The target is an ArsR family transcriptional regulator from Pseudomonadota. The site in question combines a helical surface with neighbouring strands.

Target sequence: MASADIAFDDAARCLAELGHPHRLQIFQLLIRAGDTGLAVGEIQRQLGIPKSTLAHHLAQLLAAGLMTQEREGRVQRCRIAAARASAFINFFVTGCEGLPGIEHLPV

Starting design, a 67-residue minibinder: MTAKEKLDRFQEIADEDPKLAKVGGLYLFDYEEWDEEEALESARSFVEFAKEKGSYETAERVAELFQ

Computed backbone of the complex, before any changes:
Amino acid sequence: MASADIAFDDAARCLAELGHPHRLQIFQLLIRAGDTGLAVGEIQRQLGIPKSTLAHHLAQLLAAGLMTQEREGRVQRCRIAAARASAFINFFVTGCEGLPGIEHLPV
Amino acid sequence: MTAKEKLDRFQEIADEDPKLAKVGGLYLFDYEEWDEEEALESARSFVEFAKEKGSYETAERVAELFQ
Repeated sequence: MASADIAFDDAARCLAELGHPHRLQIFQLLIRAGDTGLAVGEIQRQLGIPKSTLAHHLAQLLAAGLMTQEREGRVQRCRIAAARASAFINFFVTGCEGLPGIEHLPV
Repeated sequence: MTAKEKLDRFQEIADEDPKLAKVGGLYLFDYEEWDEEEALESARSFVEFAKEKGSYETAERVAELFQ
């Protein structure tokens, strides 16, 4: 439906959170997983980082609104926050039509 | 208290705080398979996060479980 504009300061906050290699990796994994998402244990196994470190990064992404999570019994399933992620990505691609190799980038 | 019993109590405490209820599960995923060192590390990380969010009572209650 309509893509909401993201405020400049809010986009800067999203960039700050994603400026950490592990949080960026998590964001990419969740984008690839789509609506299915990933259980926290699945993310941990793919990244191979300590459990407490992963928990902290996930908490930061959740607080920033870049992911959601749902408890399925004892399993925590994480999903990309699709509308906000889309708005954040669109913040950069708006007006990029003049860059080489971007003329066909989806919006 | 065993490590498992401490982690069960940790989850209960986190669930009682509206600011932290969604976050607690992230710090406790698959905790039944954790050793005491892993439990302590996660509790310390959660305590710091809780303090950052202003949930000082919750932070103290969890910290007390792990002495």

The target's helices present nonpolar Val40, Ala55, Leu58, Ala59 and Leu62 among polar Lys51, Ser52, His56 and Gln60, while its strands add Met67, Gln69, Arg71 and Gln76. All structures and outcomes here are computed predictions, with nothing measured in an experiment.

Each mutant is compared with the parent sequence, the best design so far. Substituted residues always belong to the binder, and the residues they touch to the target.

We begin with L26A+F29N+Y31L, all in helix 2. Leu26 rests on Leu58, Ala59, Leu62 and Met67, Phe29 covers Val40, Gly41, Gln44 and Lys51, and Tyr31 grazes Arg74. The mutant scores below the starting design. It cannot be placed reliably on the target, plausibly because alanine and asparagine offer less nonpolar surface.

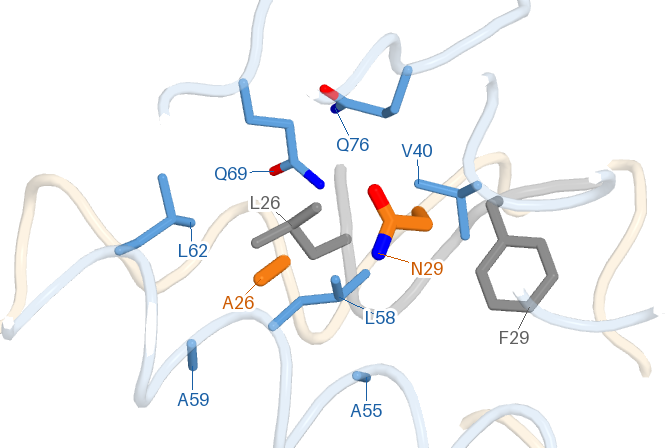
L26A and F29N near target Val40, Leu58 and Ala59, with old side chains gray, new ones orange and target residues blue. Dashes in these pictures mark polar contacts in a single prediction; the description keeps to bonds found in a majority of the models.

Q11M+F29H+F49I changes Phe29 again, along with Gln11 in helix 1, which brushes Arg71, and Phe49 in helix 3, which lies against Ala59. This comes out far behind in the prediction. No dependable complex emerges, and losing two interface phenyl rings is a likely cause.

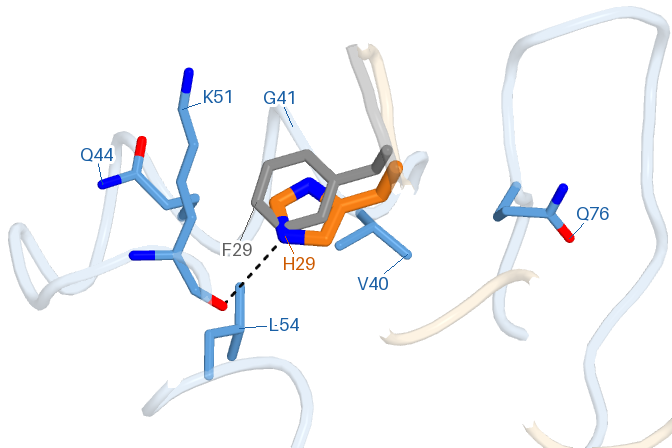
F29H beside target Val40, Gln44 and Lys51.

In K22Y+L26Y+S45H, the old Lys22 hydrogen-bonds through its backbone to Gln69, Leu26 occupies the patch around Leu58, and Ser45 skims Ser52 and His56. The result scores far below the parent sequence. Its position is uncertain, perhaps because three added rings crowd the interface.

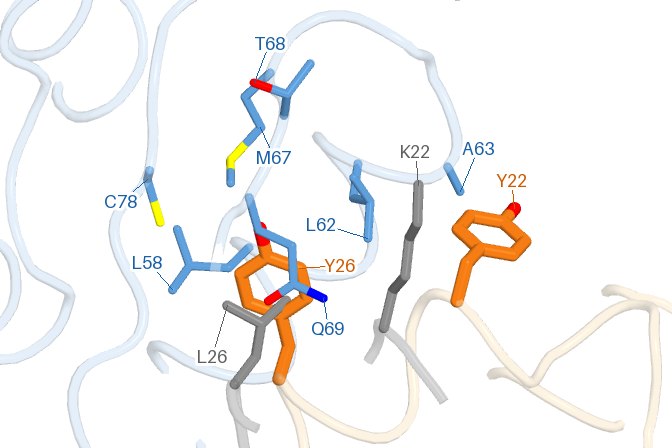
L26Y and K22Y near target Leu58, Leu62 and Gln69.

Next is Y27F+W34F+S42T. Tyr27 lies across Ala55, His56 and Ala59, the loop residue Trp34 leans on Lys51, and Ser42 just reaches Ser52. This mutant comes out ahead and becomes the parent sequence. The new side chains keep the same partners. Elsewhere, binder Val23 meets Ala59, Ser45 settles against Ser52 and hydrogen-bonds to His56, and Leu26 leaves Met67. Trimmer aromatics may let the helices seat better, though no single substitution can be credited.

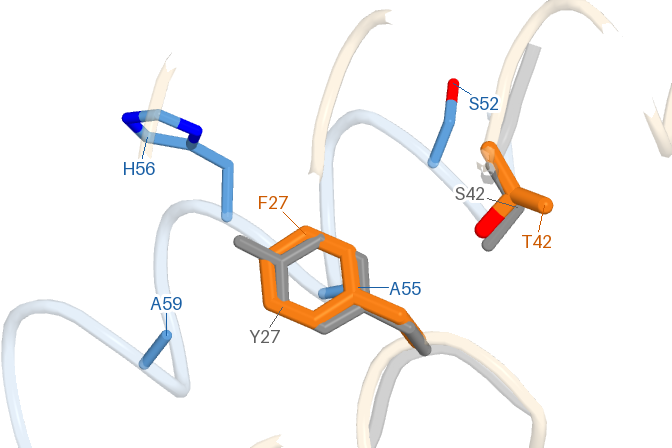
Y27F and S42T with target Ser52, Ala55, His56 and Ala59.

K22R+F29Y+F49V alters Lys22, bonded to Gln69, Phe29, now on Val40 and Lys51, and Phe49, which spans His56, Ala59 and Gln60. The prediction puts it behind. Tyr29 keeps both partners, but Arg22 only grazes Gln69 and Val49 only His56, while the recent gains at binder Val23 and Ser45 disappear. Valine is probably too short to replace the ring.

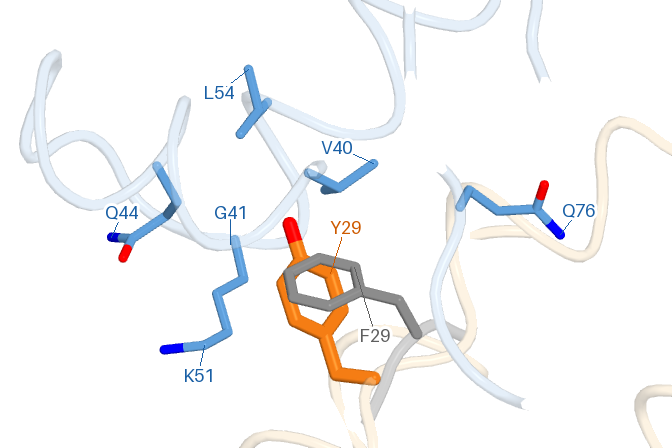
F29Y next to target Val40 and Lys51.

Consider V23T+F27K+F29M. Val23 touches Ala59, Phe27 covers Ala55, His56 and Ala59, and Phe29 sits on Val40 and Lys51. The mutant falls far behind, with no trustworthy binding geometry. A hydroxyl and a charge would be costly to bury against target alanines, which may explain it.

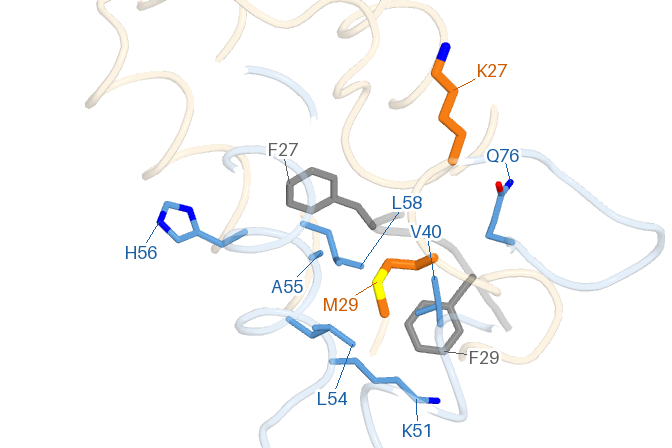
F29M and F27K among target Val40, Lys51, Ala55 and His56.

E38L+F49V+E52D lies in helix 3, where Glu38 forms a salt bridge with Lys51, Phe49 covers His56, Ala59 and Gln60, and Glu52 hydrogen-bonds to Gln60. It scores far below the parent sequence. The complex is unresolved, possibly because leucine cannot pair with a charge and the other two side chains lose reach.

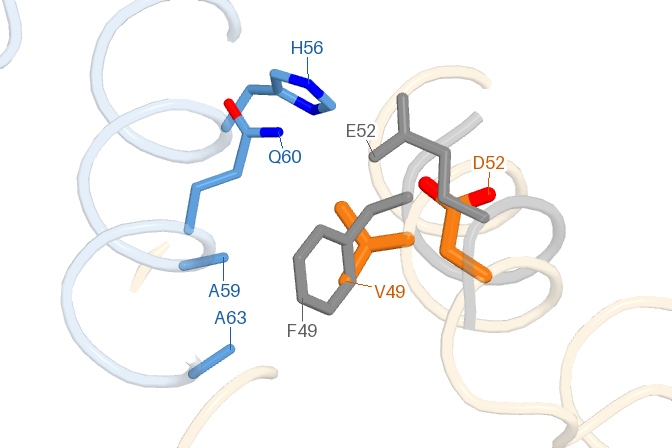
F49V and E52D facing target His56, Ala59 and Gln60.

With L26Y+E32Y+E52L, we replace Leu26, now against Leu58, Ala59 and Gln69, Glu32, currently without a stable partner, and Glu52, bonded to Gln60. This comes out far behind and finds no settled placement. Tyrosine may be too bulky at position 26, and a leucine side chain at 52 cannot hydrogen-bond.

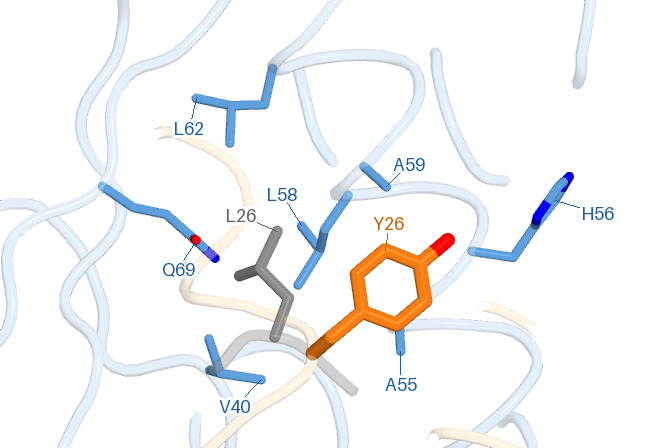
L26Y near target Leu58, Ala59 and Gln69.

F27L+F34Y+E38T changes the ring over Ala55, His56 and Ala59, plus two partners of target Lys51, Phe34 and Glu38. It scores below the parent sequence. Leu27 keeps the alanines but misses His56, Tyr34 merely brushes Lys51 and Ala55, and Thr38 makes no salt bridge. Binder Phe49 gains Ala63, but this seems too little compensation, especially as Val23 and Leu26 both leave Ala59.

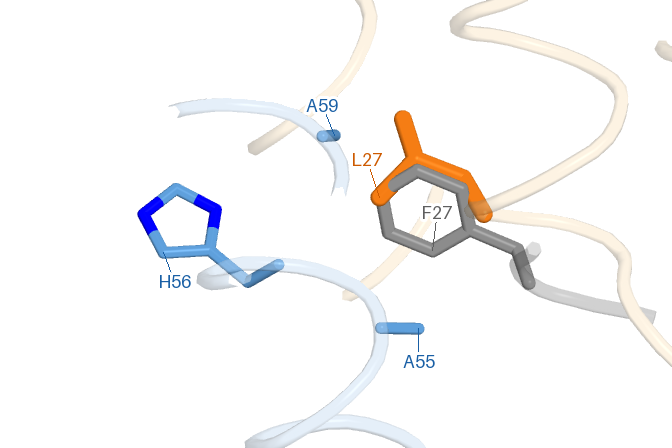
F27L over target Ala55, His56 and Ala59.

In L26A+S45D+K53E, the outgoing Leu26 contacts Leu58, Ala59 and Gln69, Ser45 hydrogen-bonds with Ser52 and His56, and Lys53 lightly touches Gln60 and Ala63. The mutant lands far behind in the prediction, without a reliable interface. Shrinking Leu26 may again leave a gap, and the two new acids could add a burial cost.

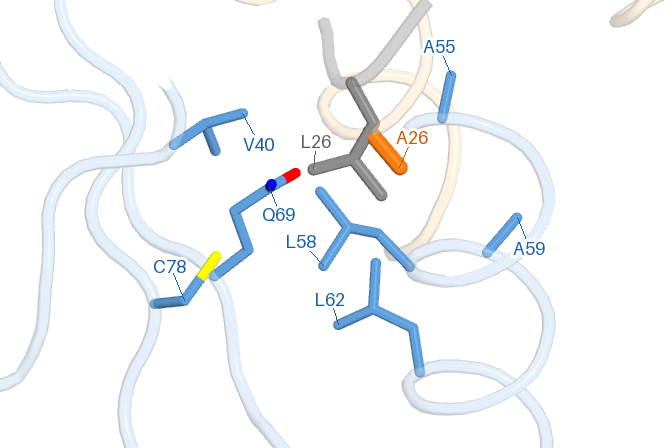
L26A beside target Leu58, Ala59 and Leu62.

K22A+F27W+E41I replaces Lys22 at Gln69, Phe27 on Ala55, His56 and Ala59, and Glu41, a glancing neighbour of Ser52. It comes out behind. Ala22 retains the backbone hydrogen bond, which needs no particular side chain, and Trp27 adds Ser52. However, target His56 loses its bond to Ser45 and its contact with Glu48, so the larger ring may nudge helix 3 away.

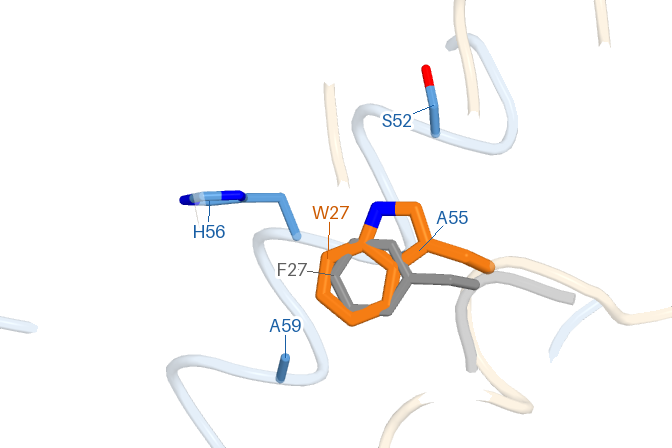
F27W against target Ser52, Ala55, His56 and Ala59.

Now take L26I+E32D+E38K. Leu26 meets Leu58, Ala59 and Gln69, Glu32 has no lasting contact, and Glu38 pairs with Lys51. This scores far below the parent sequence, and its docking is uncertain. Lys38 could repel target Lys51, while isoleucine, branching nearer the backbone, may fit less well than leucine.

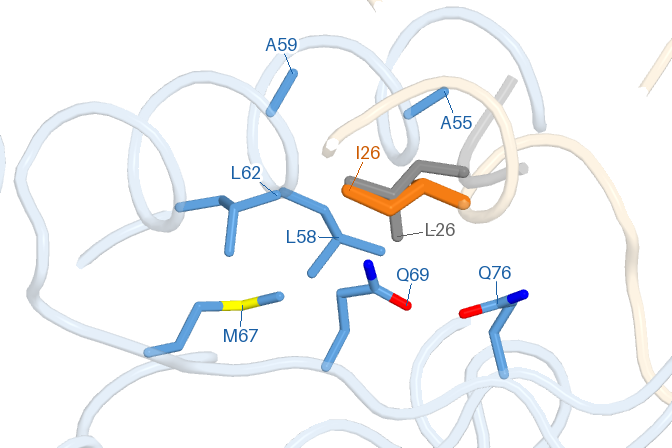
L26I with target Leu58, Ala59 and Gln69.

V23A+G25R+S45M changes Val23 on Ala59, Gly25, scarcely touching Gln76, and Ser45, hydrogen-bonded to Ser52 and His56. It comes out far ahead in the prediction and is carried forward. Met45 lies along Ser52, Thr53 and His56, Arg25 rests on Gln76 despite the nearby positive charge of target Arg71, and Ala23 only skims Ala59 and Leu62. Binder Lys22 trades its backbone bond for side-chain packing on Gln69 and a bond to that residue's backbone. The added packing plausibly outweighs the lost serine bonds, although the three effects cannot be separated.

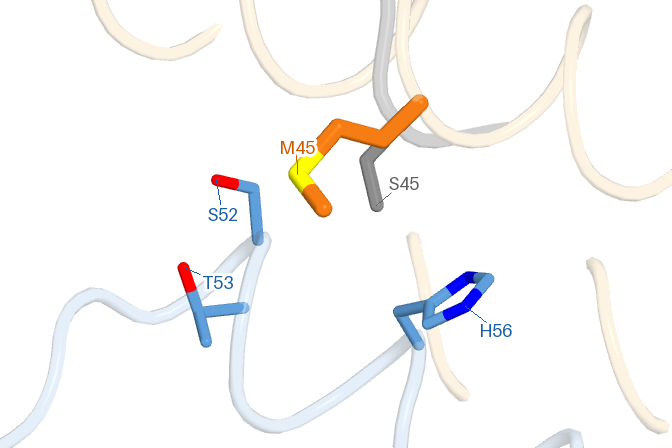
S45M alongside target Ser52, Thr53 and His56.

A23S+R25K+E38D makes chemically modest changes to Ala23, near Ala59 and Leu62, Arg25, on Gln76, and Glu38, which now only grazes Lys51. The mutant scores far below its parent sequence, with no well-defined complex. Lysine may lack the flat surface that arginine offers Gln76, but these contacts hardly explain so large a drop.

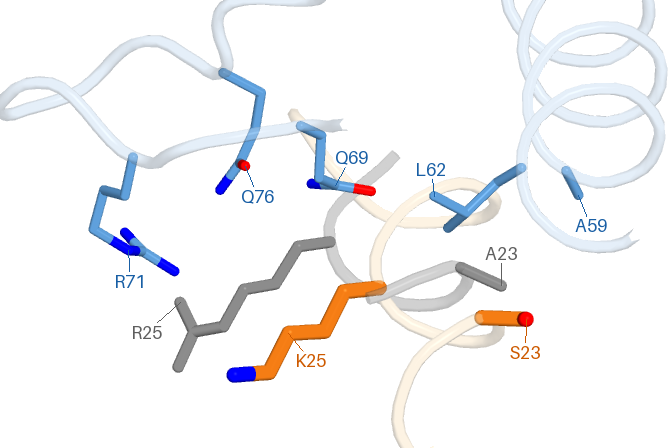
R25K and A23S near target Ala59, Leu62, Arg71 and Gln76.

L20M+E41D+E48G involves Leu20 and Glu48, neither in steady contact with the target, and Glu41, which brushes Ser52. It scores above the parent sequence and takes its place. Met20 and Gly48 likewise lack stable partners, and Asp41 still brushes Ser52. Binder Lys22 regains its backbone bond to Gln69, while Met45 loses Thr53. The contacts give no clear reason for the gain.

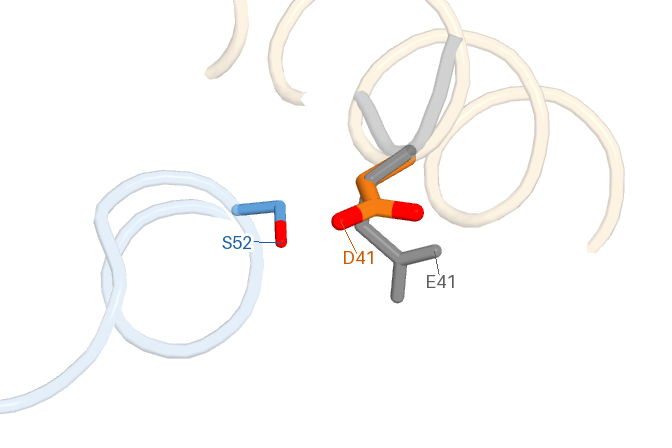
E41D next to target Ser52.

In K22T+F27L+D41P, the old Lys22 both packs and hydrogen-bonds with Gln69, Phe27 covers Ala55 and His56, and Asp41 borders Ser52. The prediction leaves it far behind, with no credible placement. Threonine and leucine may fall short of the old partners, and proline could distort helix 3.

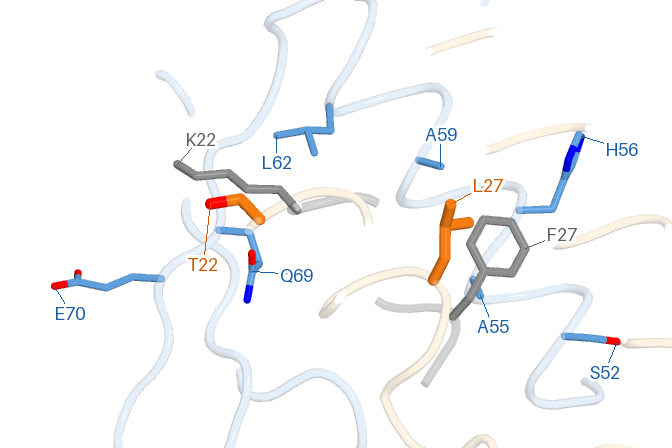
K22T and F27L with target Ala55, His56 and Gln69.

F29H+D30F+D41Y replaces Phe29 on Val40 and Lys51, Asp30, now salt-bridged to Lys51, and Asp41 beside Ser52. It comes out far behind. New contacts do form: His29 meets Val40 and Gln76, Phe30 covers Val40, Gln44, Lys51 and Leu54, Tyr41 rests on Ser52, and binder Glu33 takes over the salt bridge. Yet Leu26 loses Ala59, Phe27 exchanges Ala55 for Ala59, and Phe49 loses His56, suggesting that bulk at the edge disturbs the centre.

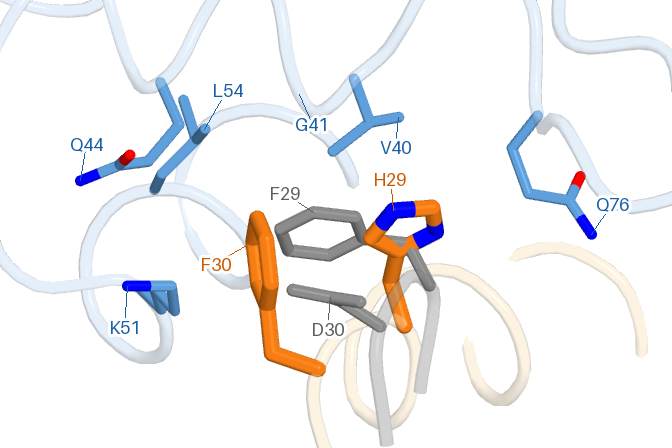
F29H and D30F among target Val40, Gln44, Lys51 and Gln76.

The best design overall combines Y27F+W34F+S42T, V23A+G25R+S45M and L20M+E41D+E48G. It scores far above the start, and its interface is predicted with confidence.

Final sequence: MTAKEKLDRFQEIADEDPKMAKAGRLFLFDYEEFDEEEALDTARMFVGFAKEKGSYETAERVAELFQ

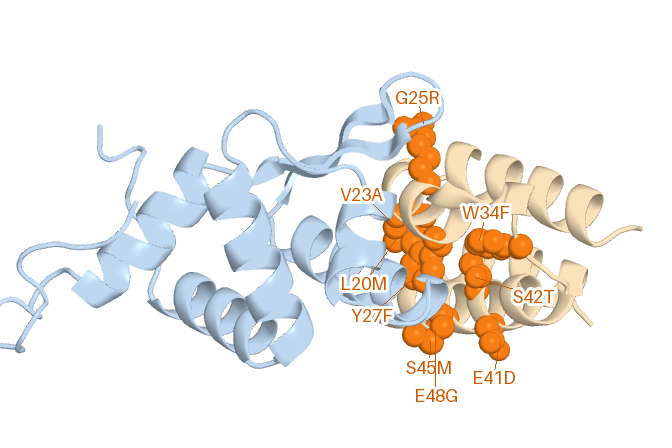
The whole final complex, with the target pale blue, the binder pale orange and side chains that differ from the start as orange spheres.

Because substitutions came in groups, lessons about single positions remain inferences. The predictions favor a nonpolar face on binder helix 2: leucine at 26 against target Leu58 and Ala59, phenylalanine at 27 over Ala55 and His56, and phenylalanine at 29 on Val40 and Lys51. From helix 3, they favor a long, flexible Met45 along Ser52 and His56, and an aromatic Phe49 across His56, Ala59 and Gln60.

Around this centre, the favored design uses long polar side chains, with binder Lys22 reaching Gln69, Arg25 lying on Gln76, and Glu52 and Lys53 bonding to Gln60. Target Lys51 is met by both an acid, Asp30, and a ring, Phe34. In the binder, the predictions argue against resizing or reshaping Leu26, replacing the phenylalanines at 27, 29 and 49, giving up Glu38, putting polar groups at 23 or 27, and adding bulk at the edge at the expense of central packing.